The target is a ribonuclease P protein component from Lentisphaerota: MGRDPVQFGKATLKKEEKLCLHSEFDYVRCSGREFPGRLMLMVVAESPNPSGGIPRFGVICSRRFSGKAVIRNRARRLIKESFRLIKNNIRPCNVLFITRKALLGKKLLDVQKEMMYLLAKANFWIKND

The starting binder is a nanobody of 121 residues: QVQLQESGGGLVQAGGSLRLSCAASRSIFGFFEMNWYRQPPGMQRELVATIWLGGTIEYADSVKGRFTISRDRARNTVYLQMNSLKPEDTGVYYCNAADYNLAGNKEDEYWGQGTQVTVSS

Backbone model:
């Protein structure tokens, strides 16, 4: 990866690419595997829709990360933006990202690098040369 | 609604061990995280250990290598094994369970009543 964030293909983030329903959280909770990183904990499950699934994500950013809402919102935006830029290289899945303290003060590239690393470690990253 | 009840606290000599238990009134499988906090005398409550749904564990630096968090899903119980105890570990220990809404904001949080741990020199 270079110094700047990398965009992989079309990067428009669609509504259906976010986890929305309680049952979707339950699915990841019951079926997911945890991949801890320095900046975030990733929990990822196979897509429940094998024939036409897309990568779908959610973010958990609690008061344990920061008591300040503006700081939590920035962290959510970094995760969302990172996912948006790389989603076309992600196999269908349901994934949750839980922010950890070390993410404080980090930039989009830092978050993107770790997200890609975790997805590759979990075998959900589609390599392009 | 979830009730959390801690037990296993007490008075112990420095270098000793205690095992705390936190019994939940319903399945701990329903939470993304289970935590132990402690409140030293006259100080603010601080996080000690976390176990996430899939079993990933984190500790505060002050307890790494001495404390072990674990769980028994069948008994709806979380444990904190505390070894090599120091006077600085004295405080009220609280069990905490947390879940999150669909946007990833904390939605539900439950606290136990606490159990006193006193470590004498």
């Amino acid at each position: 990866m270079g110094r700047d964030p990398v965009q992989f293909g079309k990067a428009t983030l669609k509504k259906e690419e976010k986890l929305c329903l309680h049952s979707e959280f339950d699915y990841v909770r019951c079926s997911g595997r945890e991949f801890p990183g320095r900046l975030m904990l990733m929990v990822v499950a196979e897509s429940p829709n094998p024939s036409g699934g897309i990568p779908r994500f959610g973010v958990i950013c609690s008061r344990r990360f920061s008591g300040k809402a503006v700081i939590r919102n920035r962290a959510r935006r970094l995760i969302k933006e990172s996912f948006r830029l790389i989603k076309n290289n992600i196999r269908p899945c349901n994934v949750l990202f839980i922010t950890r303290k070390a993410l404080l003060g980090k930039k989009l590239l830092d978050v993107q690098k770790e997200m890609m690393y975790l997805l590759a470690k979990a075998n959900f990253w589609i390599k392009n040369d | 609604q979830v009730q959390l009840q801690e037990s296993g606290g007490g008075l112990v000599q420095a270098g000793g061990s205690l095992r705390l238990s936190c019994a939940a009134s319903r399945s701990i499988f329903g939470f993304f995280e289970m935590n132990w906090y402690r409140q030293p005398p006259g100080m603010q409550r601080e996080l000690v250990a976390t176990i996430w749904l899939g079993g990933t564990i984190e500790y505060a630096d002050s307890v790494k290598g001495r404390f072990t968090i674990s769980r028994d899903r069948a008994r709806n119980t979380v444990y904190l094994q505390m070894n090599s105890l120091k006077p600085e570990d004295t405080g009220v220990y609280y069990c905490n369970a947390a879940d999150y809404n669909l946007a990833g904001n904390k939605e539900d949080e439950y606290w136990g009543q606490g159990t006193q741990v006193t470590v004498s020199s």

The site spans the target's helix residues His22, Phe25, Arg29, Cys30 and Arg76, strand residues Glu34, Pro36, Leu41, Val43, Ile60 and Ile98, and loop residues Ser62, Arg63, Arg64 and Arg100. It mixes hydrophobic side chains with much positive charge. Every structure and binding outcome here is computed, and none is measured. Mutations are always in the nanobody, which is numbered sequentially along its chain. The starting sequence, whose position on the target is uncertain, is the first working design.

The first design, Trp52Ile in CDR2, is predicted to bind worse. It trades a broad aromatic ring for a smaller branched side chain, but neither version docks reliably, so contacts cannot explain the loss.

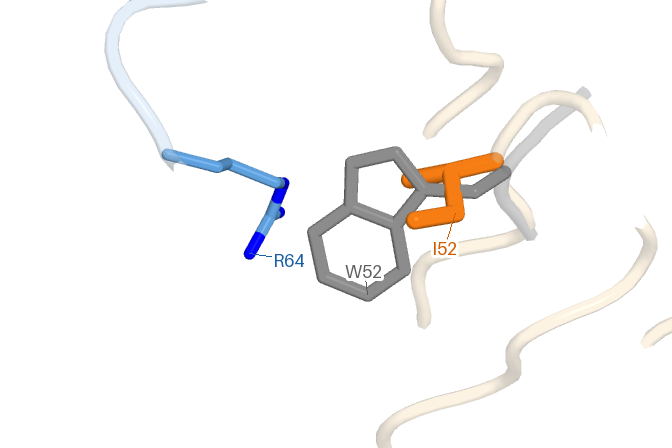
Trp52Ile near target Arg64, with the old binder laid onto the new pose, the old side chain gray, the new one orange and target residues blue. Throughout, dashed lines are the polar contacts of just the one model drawn; only those that persist from model to model count as bonds in the text.

Gly55Arg, also in CDR2, is predicted to impair binding. The placement stays uncertain. Arginine adds bulk and positive charge and restricts the backbone, any of which might matter.

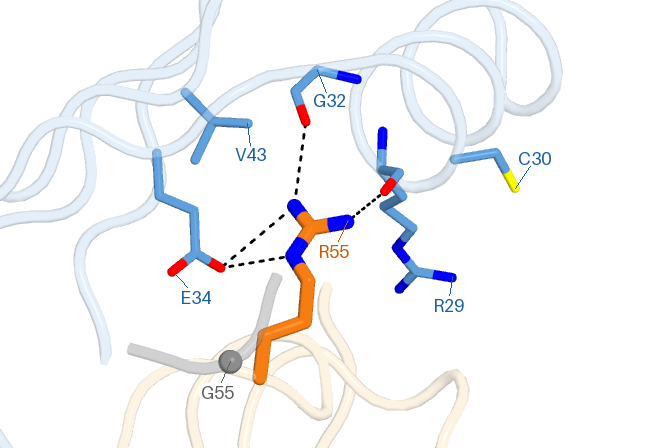
Gly55Arg with target Arg29, Cys30, Glu34 and Val43.

For Phe29Ser/Leu102Val, in CDR1 and CDR3, the predicted effect is negative. Both mutations remove hydrophobic surface, but with no dependable model of the complex, neither can be singled out.

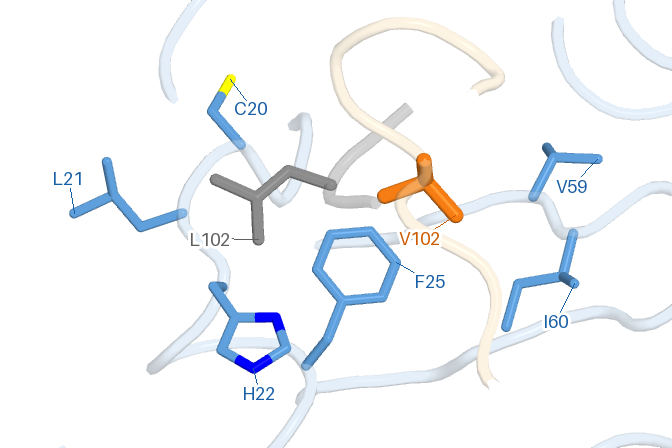
Leu102Val with target Cys20, His22, Phe25 and Ile60.

Ala98Trp in CDR3 is predicted to bind better. A defined pose now emerges, with the tryptophan lying against target Arg63 and Arg64. An indole ring offers a broad face for arginine side chains to rest on, which plausibly anchors the loop. This becomes the working design.

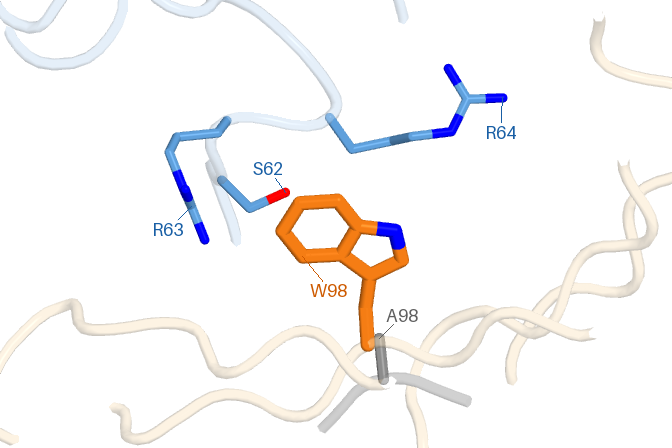
Ala98Trp with target Ser62, Arg63 and Arg64.

Gly30Arg/Gly54Gln/Leu102Ile is predicted to bind far more weakly, and the pose becomes unreliable. In the working design, the backbones of Gly30 and Gly54 hydrogen-bond to target Arg29 and Glu34 respectively, while Leu102 nestles among target Leu19, Cys20, Phe25 and Leu96. Three contact points change at once, so the cause is unresolved.

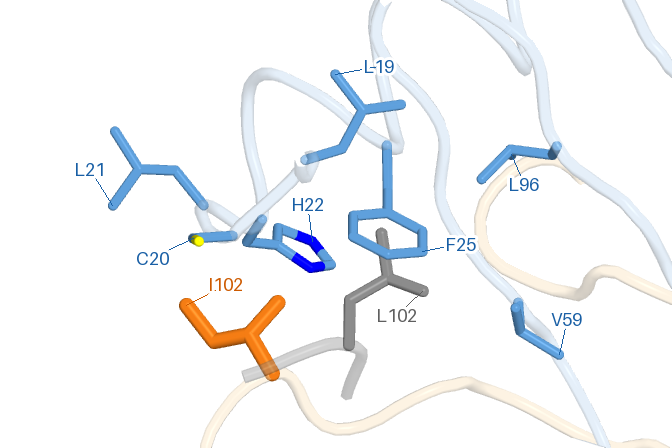
Leu102Ile with target Leu19, Cys20, Phe25 and Leu96.

Leu53Lys in CDR2 is inferior by the score. Leucine rests against target Arg29, whereas the lysine variant has no clear placement. Bringing two positive charges together may be costly in this setting.

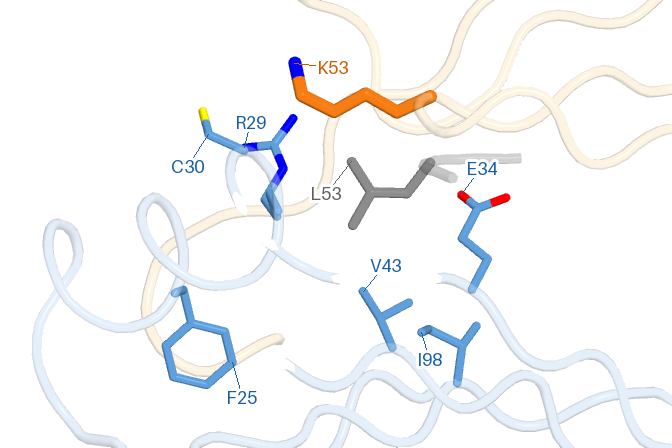
Leu53Lys with target Phe25, Arg29, Cys30 and Glu34.

With Gly30Asp/Trp98Val, predicted binding is much worse. The model no longer settles on a pose. Valine is probably too small to cover target Arg63 and Arg64 as tryptophan does, though aspartate could also disturb the backbone hydrogen bond from position 30 to target Arg29.

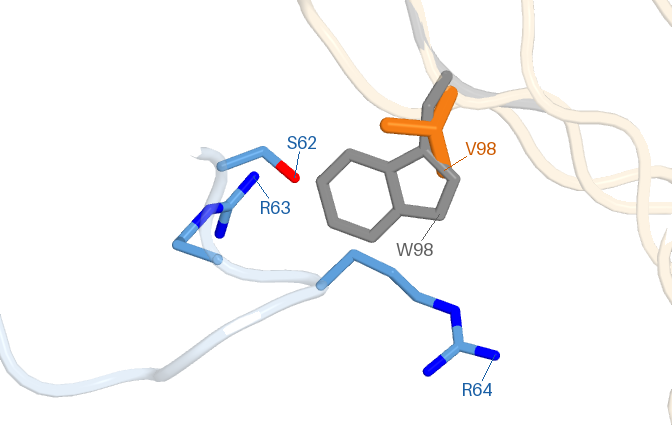
Trp98Val with target Ser62, Arg63 and Arg64, the variant laid onto the earlier design's pose.

Leu53Thr is predicted to bind more weakly. Leucine's contact with target Arg29 again gives way to uncertain docking. Threonine is uncharged, so repulsion cannot explain both losses at this position; giving up leucine's hydrophobic surface could.

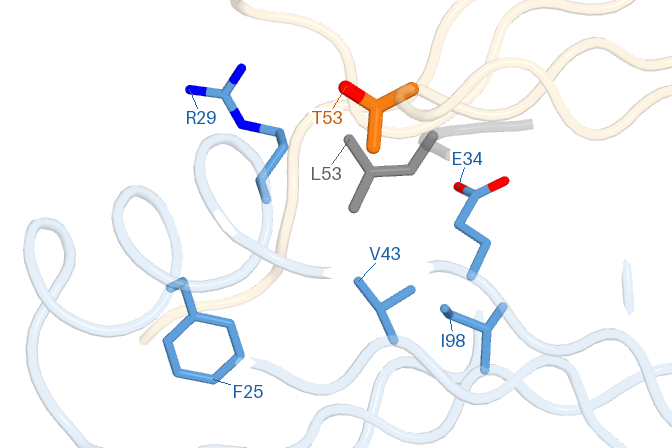
Leu53Thr with target Phe25, Arg29, Glu34 and Val43.

Gly30Glu/Leu53Lys/Asn105Asp is predicted to improve binding greatly. The nanobody shifts on the target. Glu30 keeps the backbone hydrogen bond to target Arg29, and Lys53 lies along target Arg29 and Cys30 despite the like charge. In CDR3, Asp105 gives up the asparagine's contact with target Arg76. Binder Phe32 moves from target Ile60 onto Leu41, Val43 and Ile98, while binder Glu33 and Trp52 lose their packing against target Arg64 and Ile98 respectively.

Leu53Lys alone was unfavorable, so its effect may depend on its companions, whose negative charges could suit this basic surface. No single mutation can take the credit, and all three enter the working design.

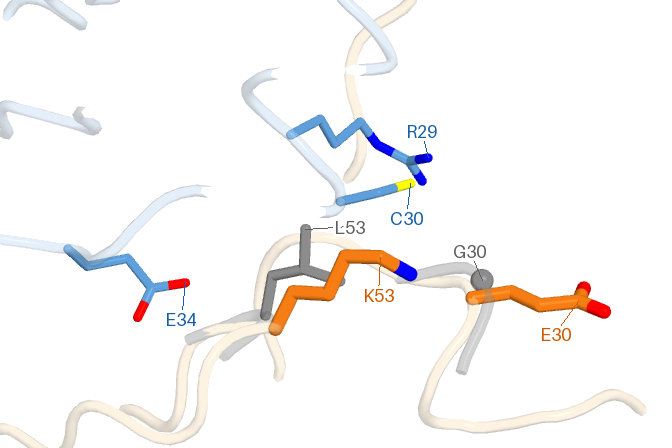
Leu53Lys and Gly30Glu with target Arg29, Cys30 and Glu34, the old binder laid onto the new pose.

The predicted effect of Trp98Glu/Glu107Gln, both in CDR3, is strongly negative. Trp98 lies against target Arg64, but its replacement only grazes target Ser62. Glu107 hydrogen-bonds to target Ser62 and the backbone of Arg63, while glutamine holds no lasting contact. The pose moves, pulling binder Trp52 off target Glu34 and Pro36, and Phe32 off Leu41. New contacts, including a hydrogen bond from binder Tyr100 to target Ser62, apparently do not compensate.

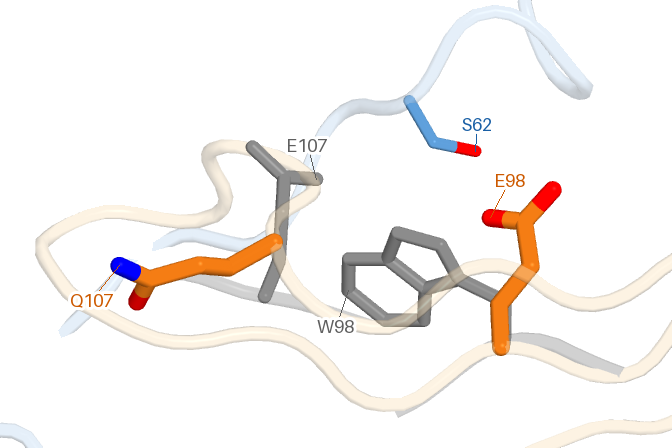
Glu107Gln and Trp98Glu with target Ser62, the old binder laid onto the new pose.

Glu109Arg in CDR3 is predicted to bind far worse. The glutamate only brushes target Arg64, yet reversing its charge leaves the docking uncertain. A likely reason is that charge acts beyond direct contact, and this target loop already carries two arginines.

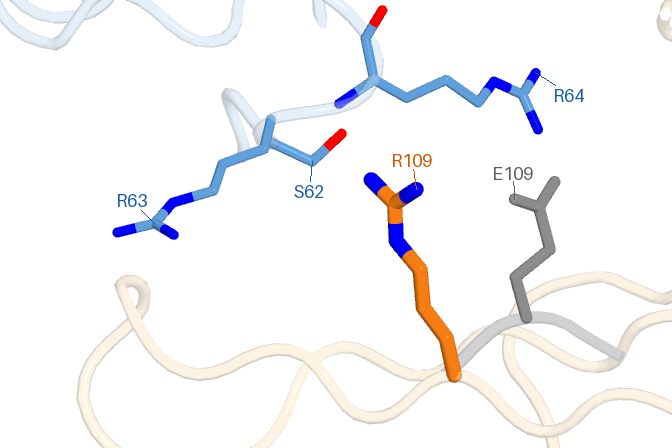
Glu109Arg with target Ser62, Arg63 and Arg64.

Glu58His in CDR2 is predicted to impair binding. Glutamate forms a salt bridge with target Arg100, which the mostly neutral histidine scarcely reaches. As this is the only mutation, it is good evidence that the charge pair contributes.

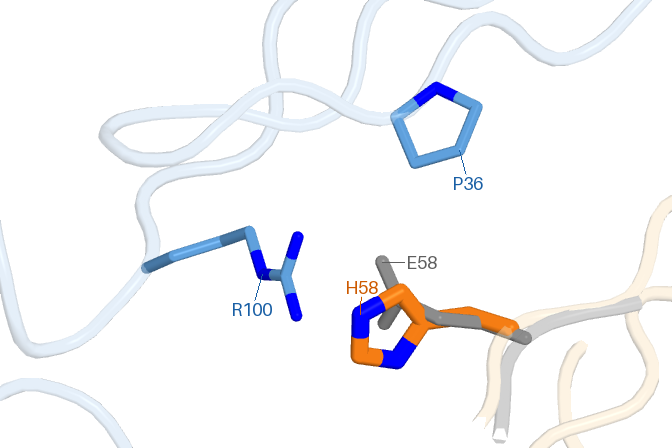
Glu58His with target Pro36 and Arg100.

Asp99Glu/Ala103Ile, in CDR3, is markedly inferior by the score. The salt bridge from Asp99 to target Arg29 disappears although the charge is conserved, suggesting that side-chain length matters. Position 103 also moves from target Phe25 to His22, and binder Phe32 picks up target Arg29. Either mutation could be responsible.

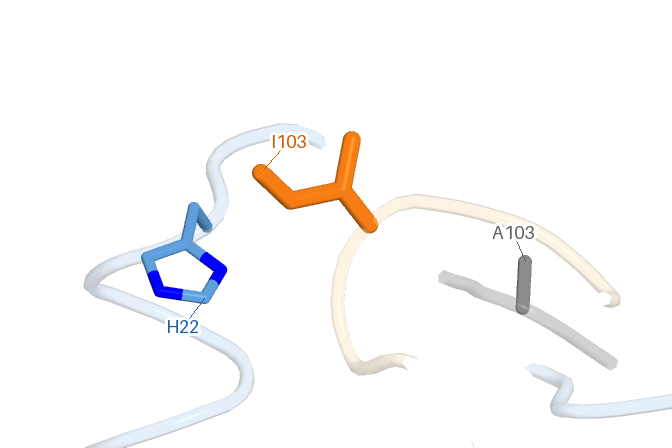
Ala103Ile with target His22, the old binder laid onto the new pose.

Phe31Asn/Leu102Arg, in CDR1 and CDR3, is predicted to bind much more weakly. Phe31 has only a glancing contact with target Arg29, and Leu102 now sits against target His22. With both made polar, no reliable pose remains. Arginine may fit poorly there, or Phe31 may support its own loop.

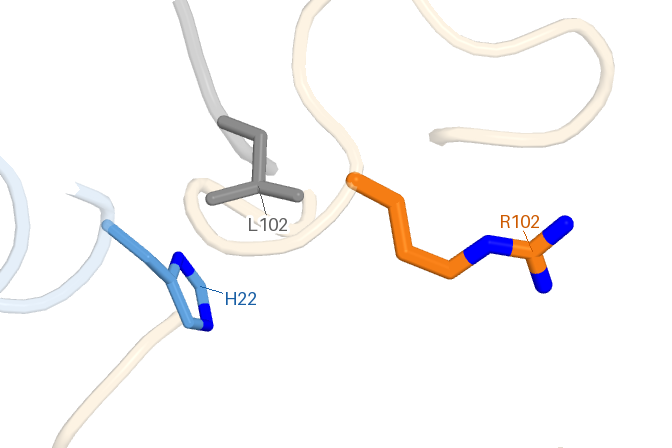
Leu102Arg with target His22, the variant laid onto the earlier design's pose.

Lys53Arg/Glu58Leu is predicted to impair binding severely. Arg53 keeps the like charge beside target Arg29 but loses lysine's packing against Arg29 and Cys30. Leu58 cannot form the salt bridge and just skims target Pro36 and Arg100. That echoes Glu58His, although the two effects cannot be separated here.

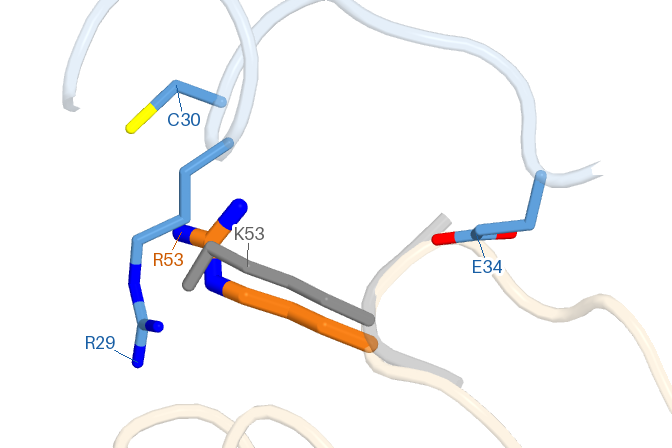
Lys53Arg with target Arg29, Cys30 and Glu34.

For Gly55Leu, the predicted effect is large and negative. Gly55 makes only faint contact with target Glu34, yet the variant cannot be placed reliably. Since arginine also fared badly here, the CDR2 turn may need glycine's backbone freedom.

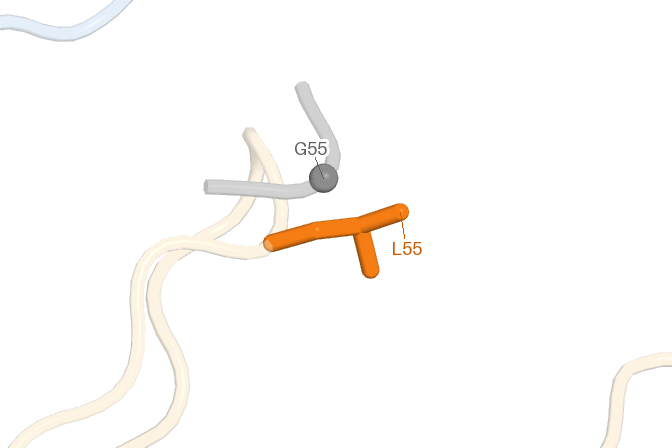
Gly55Leu, with no target residue close enough to be drawn.

Leu102Val/Gly104Arg, in CDR3, is predicted to bind more tightly. Valine contacts target Phe25 where leucine met His22, and binder Glu107 gains a hydrogen bond to the backbone of target Arg64. Position 104 has no persistent target contact before or after. The loop may be settling into a better fit, but neither mutation is isolated, and Leu102Val earlier belonged to an unfavorable pair. Both are kept.

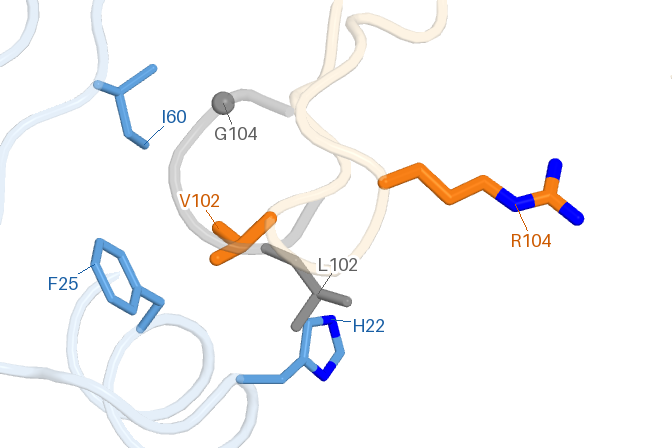
Leu102Val and Gly104Arg with target His22, Phe25 and Ile60.

This is the best design overall, carrying Gly30Glu/Leu53Lys/Ala98Trp/Leu102Val/Gly104Arg/Asn105Asp. It has a confidently modelled interface and is predicted to bind far better than the start.

Its sequence is: QVQLQESGGGLVQAGGSLRLSCAASRSIFEFFEMNWYRQPPGMQRELVATIWKGGTIEYADSVKGRFTISRDRARNTVYLQMNSLKPEDTGVYYCNAWDYNVARDKEDEYWGQGTQVTVSS

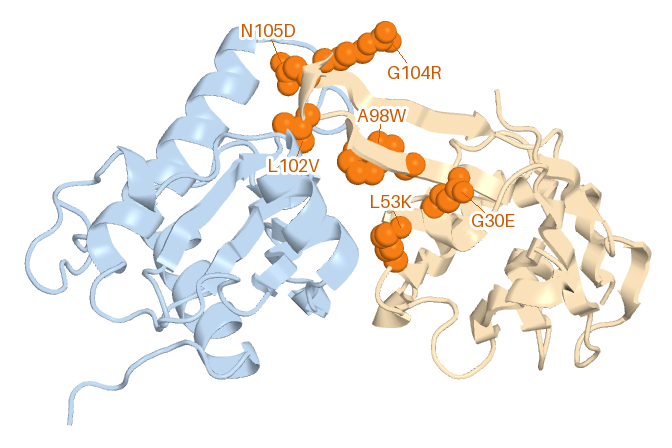
The final complex, with the target pale blue, the binder pale orange and side chains that differ from the start shown as orange spheres.

The predictions favor a binder that meets this target's arginines with well-placed acids: Asp99 for target Arg29, Glu33 for Arg64 and Glu58 for Arg100. Binder Glu107 adds hydrogen bonds to the backbone of target Arg63 and Arg64, and a large aromatic residue at 98 covers the Arg64 side chain.

They also favor aromatic and small hydrophobic side chains on the nonpolar patches. Binder Phe32 covers target Leu41, Val43 and Ile98, Trp52 meets Glu34, Pro36 and Leu41, Tyr100 meets Ile60 and Ser62, and Val102 meets Phe25. Binder Gly54 and Thr56 hydrogen-bond to target Glu34, and the backbone of Glu30 to Arg29. Lysine at 53 lies along target Arg29 and Cys30, but is favored only in combination with other mutations.

The predictions argue against replacing Gly55 with a bulky residue, removing the acid at 58 or making position 109 positive. On weaker evidence from paired mutations, they also disfavor giving up Trp98, lengthening Asp99, neutralizing Glu107 or putting a charge at 102.